The target, a FAS1-like dehydratase domain-containing protein from a Chloroflexota bacterium: MSDDESLITPAMEAAIGTEGEARNVTVDKELVLRLMHALDEEDADLLAAVESGDTSYPIPTYALLTTSTSQRQLEVPDAPERALMAADAWEVKADIHLGDKLTIVPRLAEIQERIGGRVGHSLFIHHEWVYTNQDEVEVARVRRTVTHFQTRHTGE

The starting design, a 73-residue minibinder: SLEKKLKRLKKKLEKVAKELAEENGDDDDEVEVDIKVGKGKITFKFLFFGDDSSTAEDVQKFYQKVFERVFFQ

Here is the predicted structure of the unmutated complex.
Amino acid sequence: MSDDESLITPAMEAAIGTEGEARNVTVDKELVLRLMHALDEEDADLLAAVESGDTSYPIPTYALLTTSTSQRQLEVPDAPERALMAADAWEVKADIHLGDKLTIVPRLAEIQERIGGRVGHSLFIHHEWVYTNQDEVEVARVRRTVTHFQTRHTGE
Amino acid sequence: SLEKKLKRLKKKLEKVAKELAEENGDDDDEVEVDIKVGKGKITFKFLFFGDDSSTAEDVQKFYQKVFERVFFQ
Repeated sequence: MSDDESLITPAMEAAIGTEGEARNVTVDKELVLRLMHALDEEDADLLAAVESGDTSYPIPTYALLTTSTSQRQLEVPDAPERALMAADAWEVKADIHLGDKLTIVPRLAEIQERIGGRVGHSLFIHHEWVYTNQDEVEVARVRRTVTHFQTRHTGE
Repeated sequence: SLEKKLKRLKKKLEKVAKELAEENGDDDDEVEVDIKVGKGKITFKFLFFGDDSSTAEDVQKFYQKVFERVFFQ
């Protein structure tokens, strides 16, 4: 049962499915305007609505990207220190509006172990962030997969 | 259109990620951003960055720096 040295430890397995500390972000008019200007937004009705602070006008889904700095990754116990970035996927599920209060909850969604192959013994660690608004409606999910690997340097 | 704006955002993300990789001395890093929109899904793909000494914290910090720089340029 414990004959092989899997990279997955009991602490790591217990961490799968756990959630971390929520982060709270308000969809900010000035940040949204800055992004819209940077992207040369041309929709006059949209620009006027955002400039006036209209909280009932749907804003573009790309505005959610202003929240990326609030996506804290959970520490994964015993994970190999070396890592490479793999991929993010954003799934937007509902309209967003100025002044929305978003609660962003990180979770450790999945860990897949790979043995052999080009990089050798590795873990694919899947992080997830679930976004809900002030009405408890899920507006987005973000999944990030990071590859961890170990070049064996047993302590000399 | 939304597609045009996301294509422009893709270019900005790629440029900033390459600049940050160069500033870190990681000229071997490849950064590819692929943005797809459909049925409410947006996908970003970063194939590789960092080296074999990179940690999960470094990956997260790099990602955050990319978006911070895009929004404050």

The site combines an exposed strand, target residues 82 to 92, with neighboring helices bearing Leu35, Leu39, Tyr62 and Leu65. The binder pairs its second strand with that edge, lays its two helices alongside, and reaches target Asp40 and Glu41 with basic side chains. Every structure and binding effect described here is computed, and none is measured.

The first variant puts leucines in place of binder Lys12 and Gln60, and the predicted effect on binding is favorable. Lys12 gives up a hydrogen bond to the backbone of target Ala38, and position 60 trades packing on target Gln73 for a graze of Arg72. Neither leucine does much directly, so the gain may come from new packing elsewhere, such as binder Leu9 on target Trp90. This becomes the parent sequence.

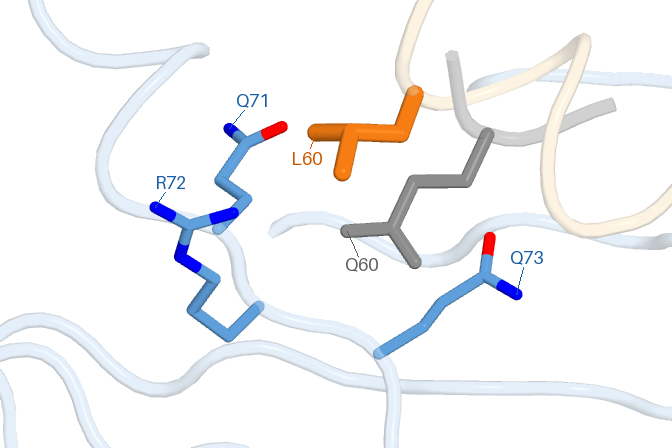
Leucine in place of Gln60 near target Gln71, Arg72 and Gln73, with the old side chain gray, the new one orange and target residues blue. Dashes in these pictures mark polar contacts in a single prediction; some don't hold up in repeat predictions, and the text doesn't count them.

Incorporating leucine in place of Arg8 and phenylalanine in place of Gly40 is predicted to reduce affinity sharply. No reliable pose emerges. Leucine cannot keep the first helix's salt bridge to target Asp40, and a ring may crowd the loop where glycine bonds to the backbone of target Val92. Either could be responsible.

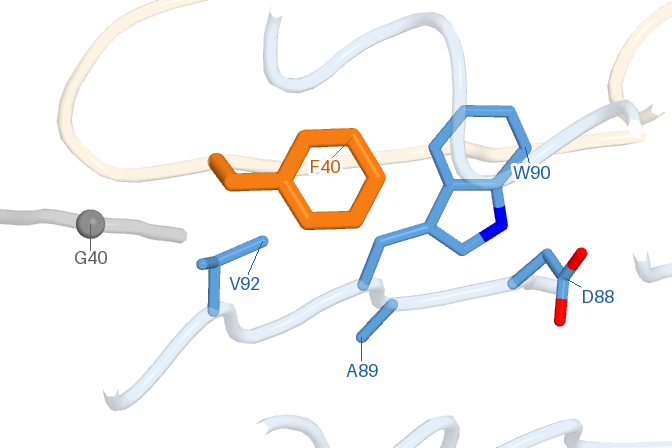
Phenylalanine in place of Gly40, laid onto the earlier pose beside target Trp90 and Val92.

With histidine in place of Lys4, tyrosine in place of Lys5 and Phe46, and phenylalanine in place of Tyr63, predicted affinity is reduced. The binder cannot be placed with confidence. The swaps remove the lysines that pair with target Glu42 and Glu41 and the hydroxyl that bonds to target Asp88, losses that may add up.

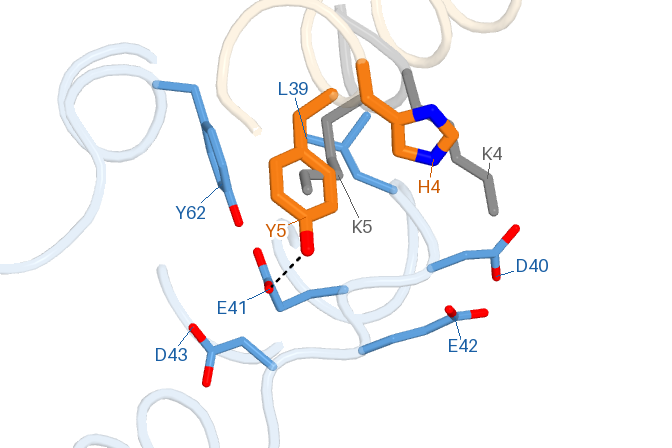
Histidine in place of Lys4 and tyrosine in place of Lys5, near target Glu41, Glu42 and Tyr62.

When you put methionine in place of Lys5 and tryptophan in place of Phe62, modelled affinity holds. Methionine keeps the packing on target Leu39, Glu41 and Tyr62 without the salt bridge, suggesting that the long aliphatic stem does much of the work. Trp62 leaves target Met85, the pose shifts, and the parent sequence stays.

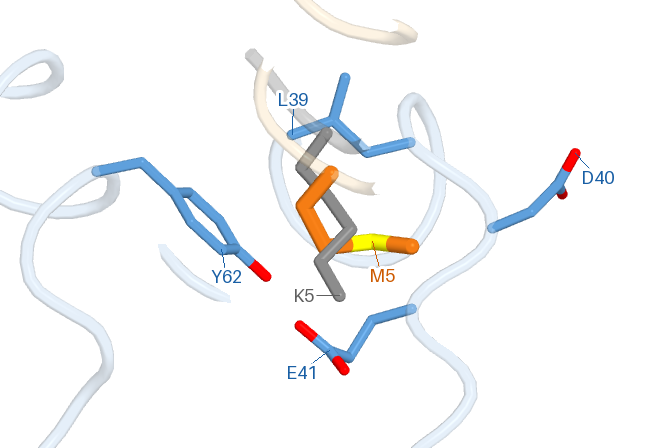
Methionine in place of Lys5 beside target Leu39, Glu41 and Tyr62.

For leucine in place of Phe46 and lysine in place of Tyr63, the computed call is neutral. In a shifted pose, position 46 bonds to the backbone of target Asp88 instead of Ala86. Lys63 forms a salt bridge with Asp88 but sits near target Arg144, so attraction and repulsion may cancel.

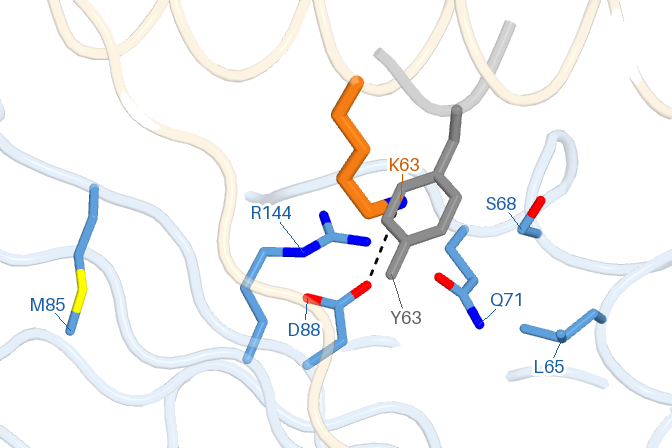
Lysine in place of Tyr63 near target Asp88 and Arg144.

Introducing glycine in place of Leu6, isoleucine in place of Phe46, and leucine in place of Gly50 and Phe67 is not expected to alter affinity. Positions 6 and 50 had little contact to lose, and Ile46 retains the backbone bond to target Ala86, which needs no ring. Losing Phe67's packing on target Leu31, Thr66 and Thr69 is tolerated, perhaps because the pose adjusts.

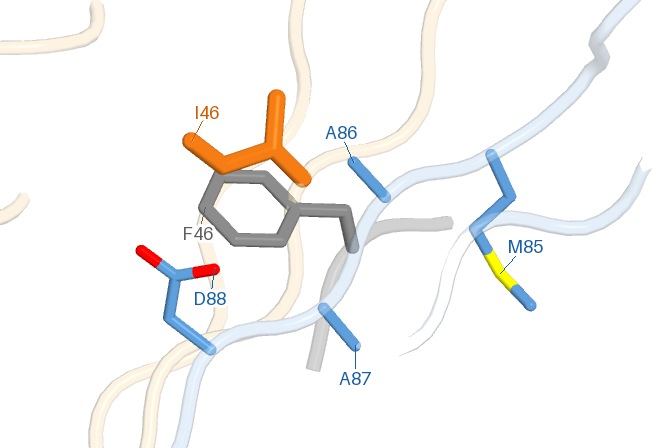
Isoleucine in place of Phe46 along target Met85 to Asp88.

Predicted affinity after methionine in place of Leu60 and isoleucine in place of Val70 is unchanged. The flexible methionine reaches target Gln73 and Arg144, while position 70 slips off target Leu35. The pose moves and binder Gly40 loses its bond to target Val92, so this looks like an even trade.

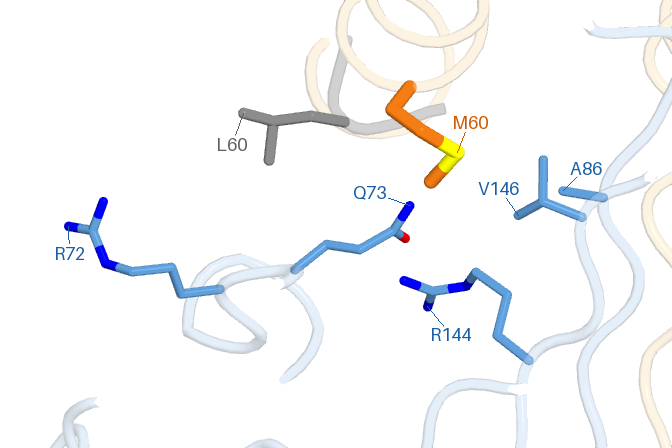
Methionine in place of Leu60 near target Gln73 and Arg144.

Put tryptophan in place of Phe44 and lysine in place of Phe48, and modelled affinity falls. The pose becomes uncertain. These strand residues had packed on target Trp90 and Leu84, respectively. The indole may be too large, or the charge poorly suited to a hydrophobic neighbor.

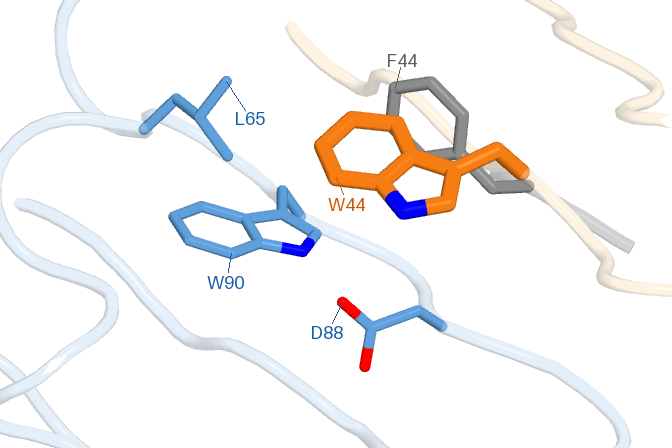
Tryptophan in place of Phe44 near target Leu65, Asp88 and Trp90.

Tyrosine in place of Ile42, with isoleucine in place of Phe71, earns a favorable prediction. Isoleucine at 42 already touched target Thr61, but tyrosine hydrogen-bonds to its backbone and also packs on Tyr62 and Trp90. A ring with a polar tip plausibly suits this aromatic corner. Position 71 also moves, from target Leu31, Arg34 and Leu35 to Thr66, as the pose shifts, so the credit cannot be assigned. Both swaps enter the parent sequence.

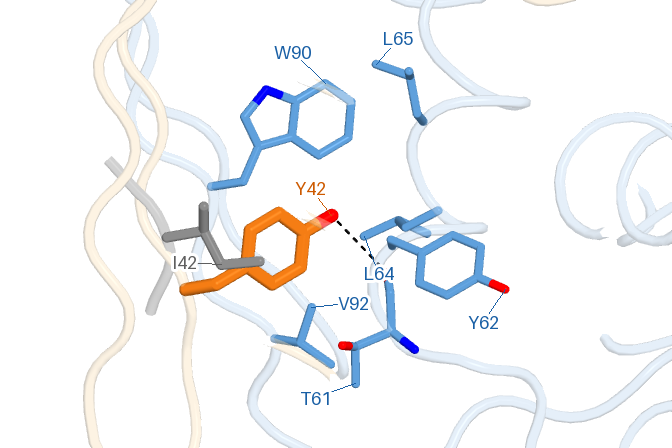
Tyrosine in place of Ile42 among target Thr61, Tyr62 and Trp90.

Incorporating asparagine in place of Gly40, isoleucine in place of Tyr42, lysine in place of Asp52 and alanine in place of Tyr63 should, by prediction, reduce affinity. Asn40 engages target Val92, but Ile42 loses the bond to target Thr61. Lys52 leaves target Arg82, possibly repelled, and Ala63 is too short for target Asp88 and Arg144. These losses probably outweigh the gain.

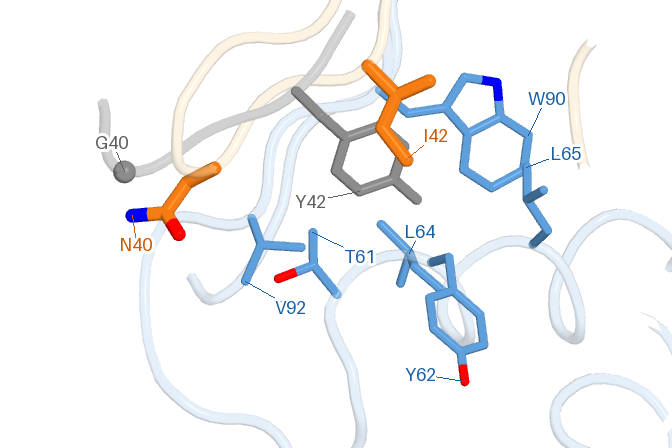
Isoleucine in place of Tyr42 and asparagine in place of Gly40, near target Thr61, Trp90 and Val92.

With methionines in place of Leu2 and Leu6, isoleucine in place of Phe44 and glycine in place of Gln73, predicted affinity is greatly improved. Met2 maintains packing on target Tyr62, and Met6 joins it where leucine only brushed the ring. Ile44 gives up target Trp90, keeps Leu65 and restores the backbone bond to Asp88, perhaps because a smaller, beta-branched residue lets the strands close. Gly73 remains peripheral. No swap is isolated, and all pass into the parent sequence.

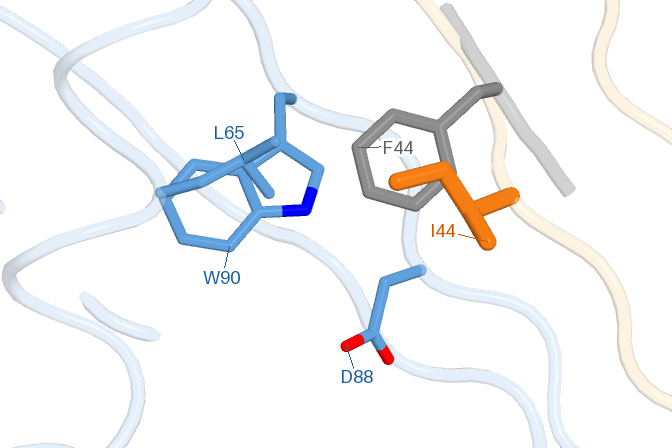
Isoleucine in place of Phe44 beside target Leu65, Asp88 and Trp90.

When you put leucine in place of Ala56 and alanine in place of Gln64, computed affinity falls. Leu56, in the second helix, keeps the backbone bond to target Glu81 but packs on Ala83 and His148 instead of Arg82. Ala64 cannot reach target Thr69. Binder Leu60 and Glu68 also lose their packing, as though the helix were being nudged away.

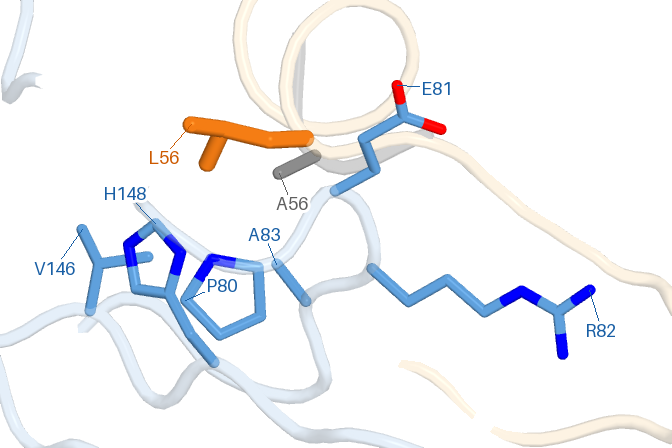
Leucine in place of Ala56 near target Arg82, Ala83 and His148.

The predicted verdict on isoleucine in place of Lys41 and leucine in place of Tyr63 is neutral. Ile41 adds target Ala89 to the existing contact with Glu91. Leu63 loses the hydrogen bond to target Asp88 and only skims Ala86 and Arg144, so the tyrosine appears less essential than its contacts suggest.

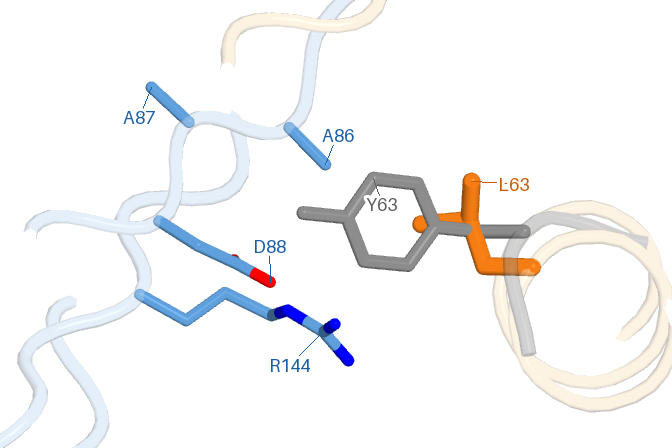
Leucine in place of Tyr63 near target Ala86, Asp88 and Arg144.

Incorporating lysine in place of Arg8 and leucine in place of Ile44 is expected to reduce affinity severely. Lysine keeps the salt bridge to target Asp40 but loses the bond to the Ala38 backbone. Leu44 packs on target Trp90 instead of Leu65, and in the shifted pose binder Asp52 and Ala56 lose their backbone bonds. Shape evidently matters at one or both positions, even with charge and hydrophobicity conserved.

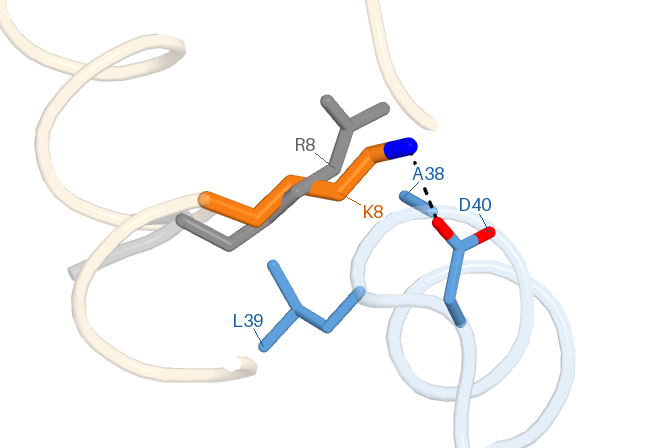
Lysine in place of Arg8 beside target Ala38, Leu39 and Asp40.

Modelled affinity after leucine in place of Tyr63 and asparagine in place of Phe72 is unchanged. The bond to target Asp88 goes again, as does Phe72's packing on target Leu31 and Thr69. New packing of binder Leu9 on target Leu65, and binder Phe67 on target Ser68, may compensate.

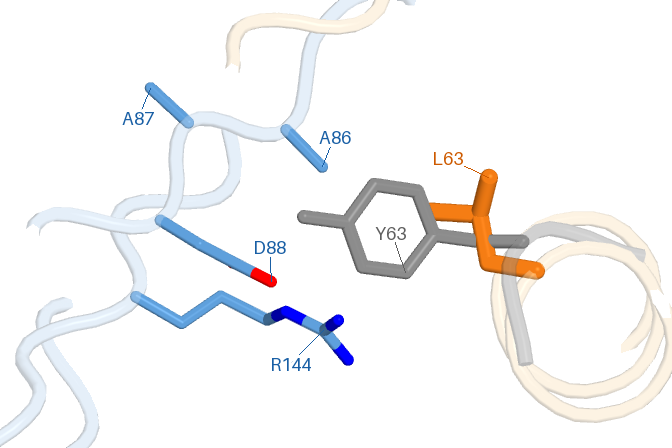
Leucine in place of Tyr63, with target Ala86, Ala87, Asp88 and Arg144.

Put isoleucine in place of Lys41 and asparagine in place of Leu47, and predicted affinity holds. Ile41 again picks up target Ala89, while binder Gly40 releases target Val92 and Asn47 leaves target Met85. These side chains seem to be modest contributors to the strand pairing.

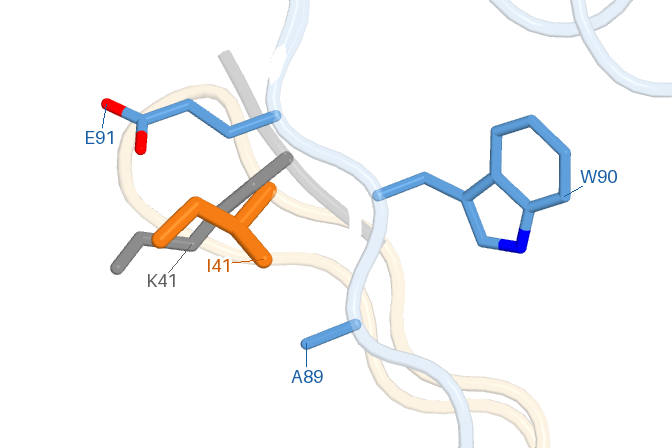
Isoleucine in place of Lys41 beside target Ala89, Trp90 and Glu91.

For isoleucine in place of Tyr42, lysine in place of Asp52, leucine in place of Ala56 and glutamate in place of Gln64, the computed call is unfavorable. Ile42 retains its backbone bond to target Trp90 but loses the hydrogen bond to Thr61 and much of the packing. Positions 52 and 56 leave target Arg82, and Glu64 leaves target Thr69. Each swap has appeared, or its position has changed, in an earlier variant with lower predicted affinity, so blame is hard to divide.

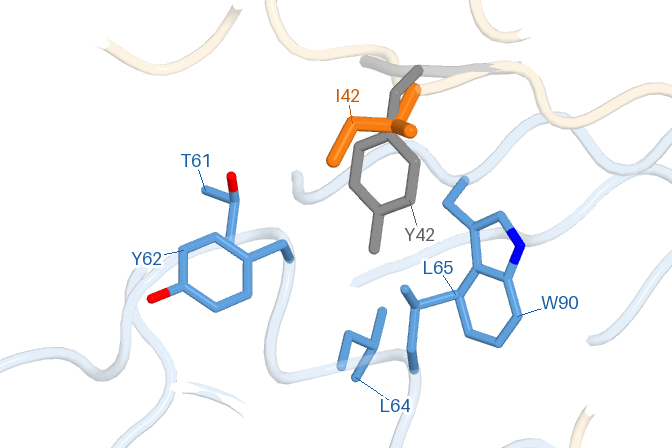
Isoleucine in place of Tyr42 near target Thr61, Tyr62, Leu65 and Trp90.

Introducing arginine in place of Tyr42 and leucine in place of Val70 is predicted to reduce affinity. The pose shifts, with Arg42 bonding to the backbone of target Val92 and forming a salt bridge with Asp95, while Leu70 packs on target Leu35. An ion pair apparently does not repay abandoning the aromatic corner.

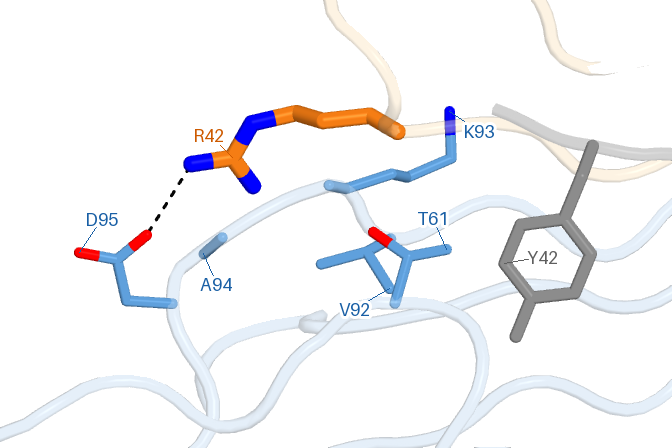
Arginine in place of Tyr42 near target Val92 and Asp95, with the old binder laid onto the new pose.

With isoleucine in place of Leu47 and leucine in place of Ala56, expected affinity is reduced. Ile47 only grazes target Leu84 and Met85, and binder Phe48 loses its packing on both. Leu56 again turns to target His148 while binder Leu60 leaves target Val146. Every variant carrying Leu56 has fared worse, which implicates its bulk, although it is never tested alone.

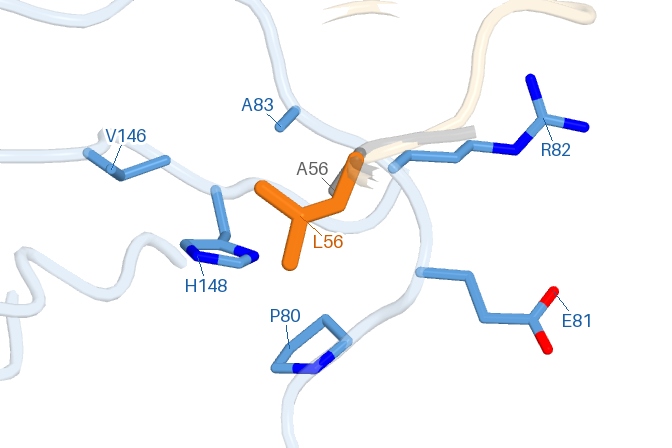
Leucine in place of Ala56, with target Glu81, Ala83, Val146 and His148.

The best design is the parent sequence established when Met2, Met6, Ile44 and Gly73 join the earlier Leu12, Leu60, Tyr42 and Ile71. It is predicted to bind far better than the start, with a confidently modelled interface.

Its sequence: SMEKKMKRLKKLLEKVAKELAEENGDDDDEVEVDIKVGKGKYTIKFLFFGDDSSTAEDVLKFYQKVFERVIFG

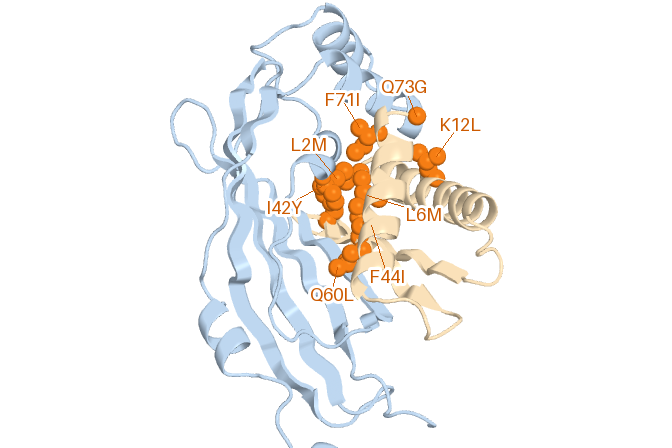
The final complex, with the target pale blue, the binder pale orange and side chains that differ from the start as orange spheres.

The predictions favor a binder that pairs its backbone along the target's exposed strand, from Leu84 to Val92, and fits its side chains closely to the neighboring helices. On that binder strand they favor tyrosine at 42 for target Thr61, Tyr62 and Trp90, isoleucine at 44 for Leu65, and phenylalanine at 48 for Leu84 and Met85. In the first helix they favor methionines at 2 and 6 against target Tyr62, and arginine at 8 for Asp40 and the Ala38 backbone. Near target Arg82, they favor aspartate at binder position 52 and a small alanine at 56.

Binder positions 41, 46, 47 and 72 look more forgiving, and 63 accepts leucine or lysine. Since the swaps come in groups, the cautions are inferences: avoid replacing Arg8 or Tyr42, adding bulk at 40 or 56, putting tryptophan or leucine at 44, or placing lysine at 48 or 52.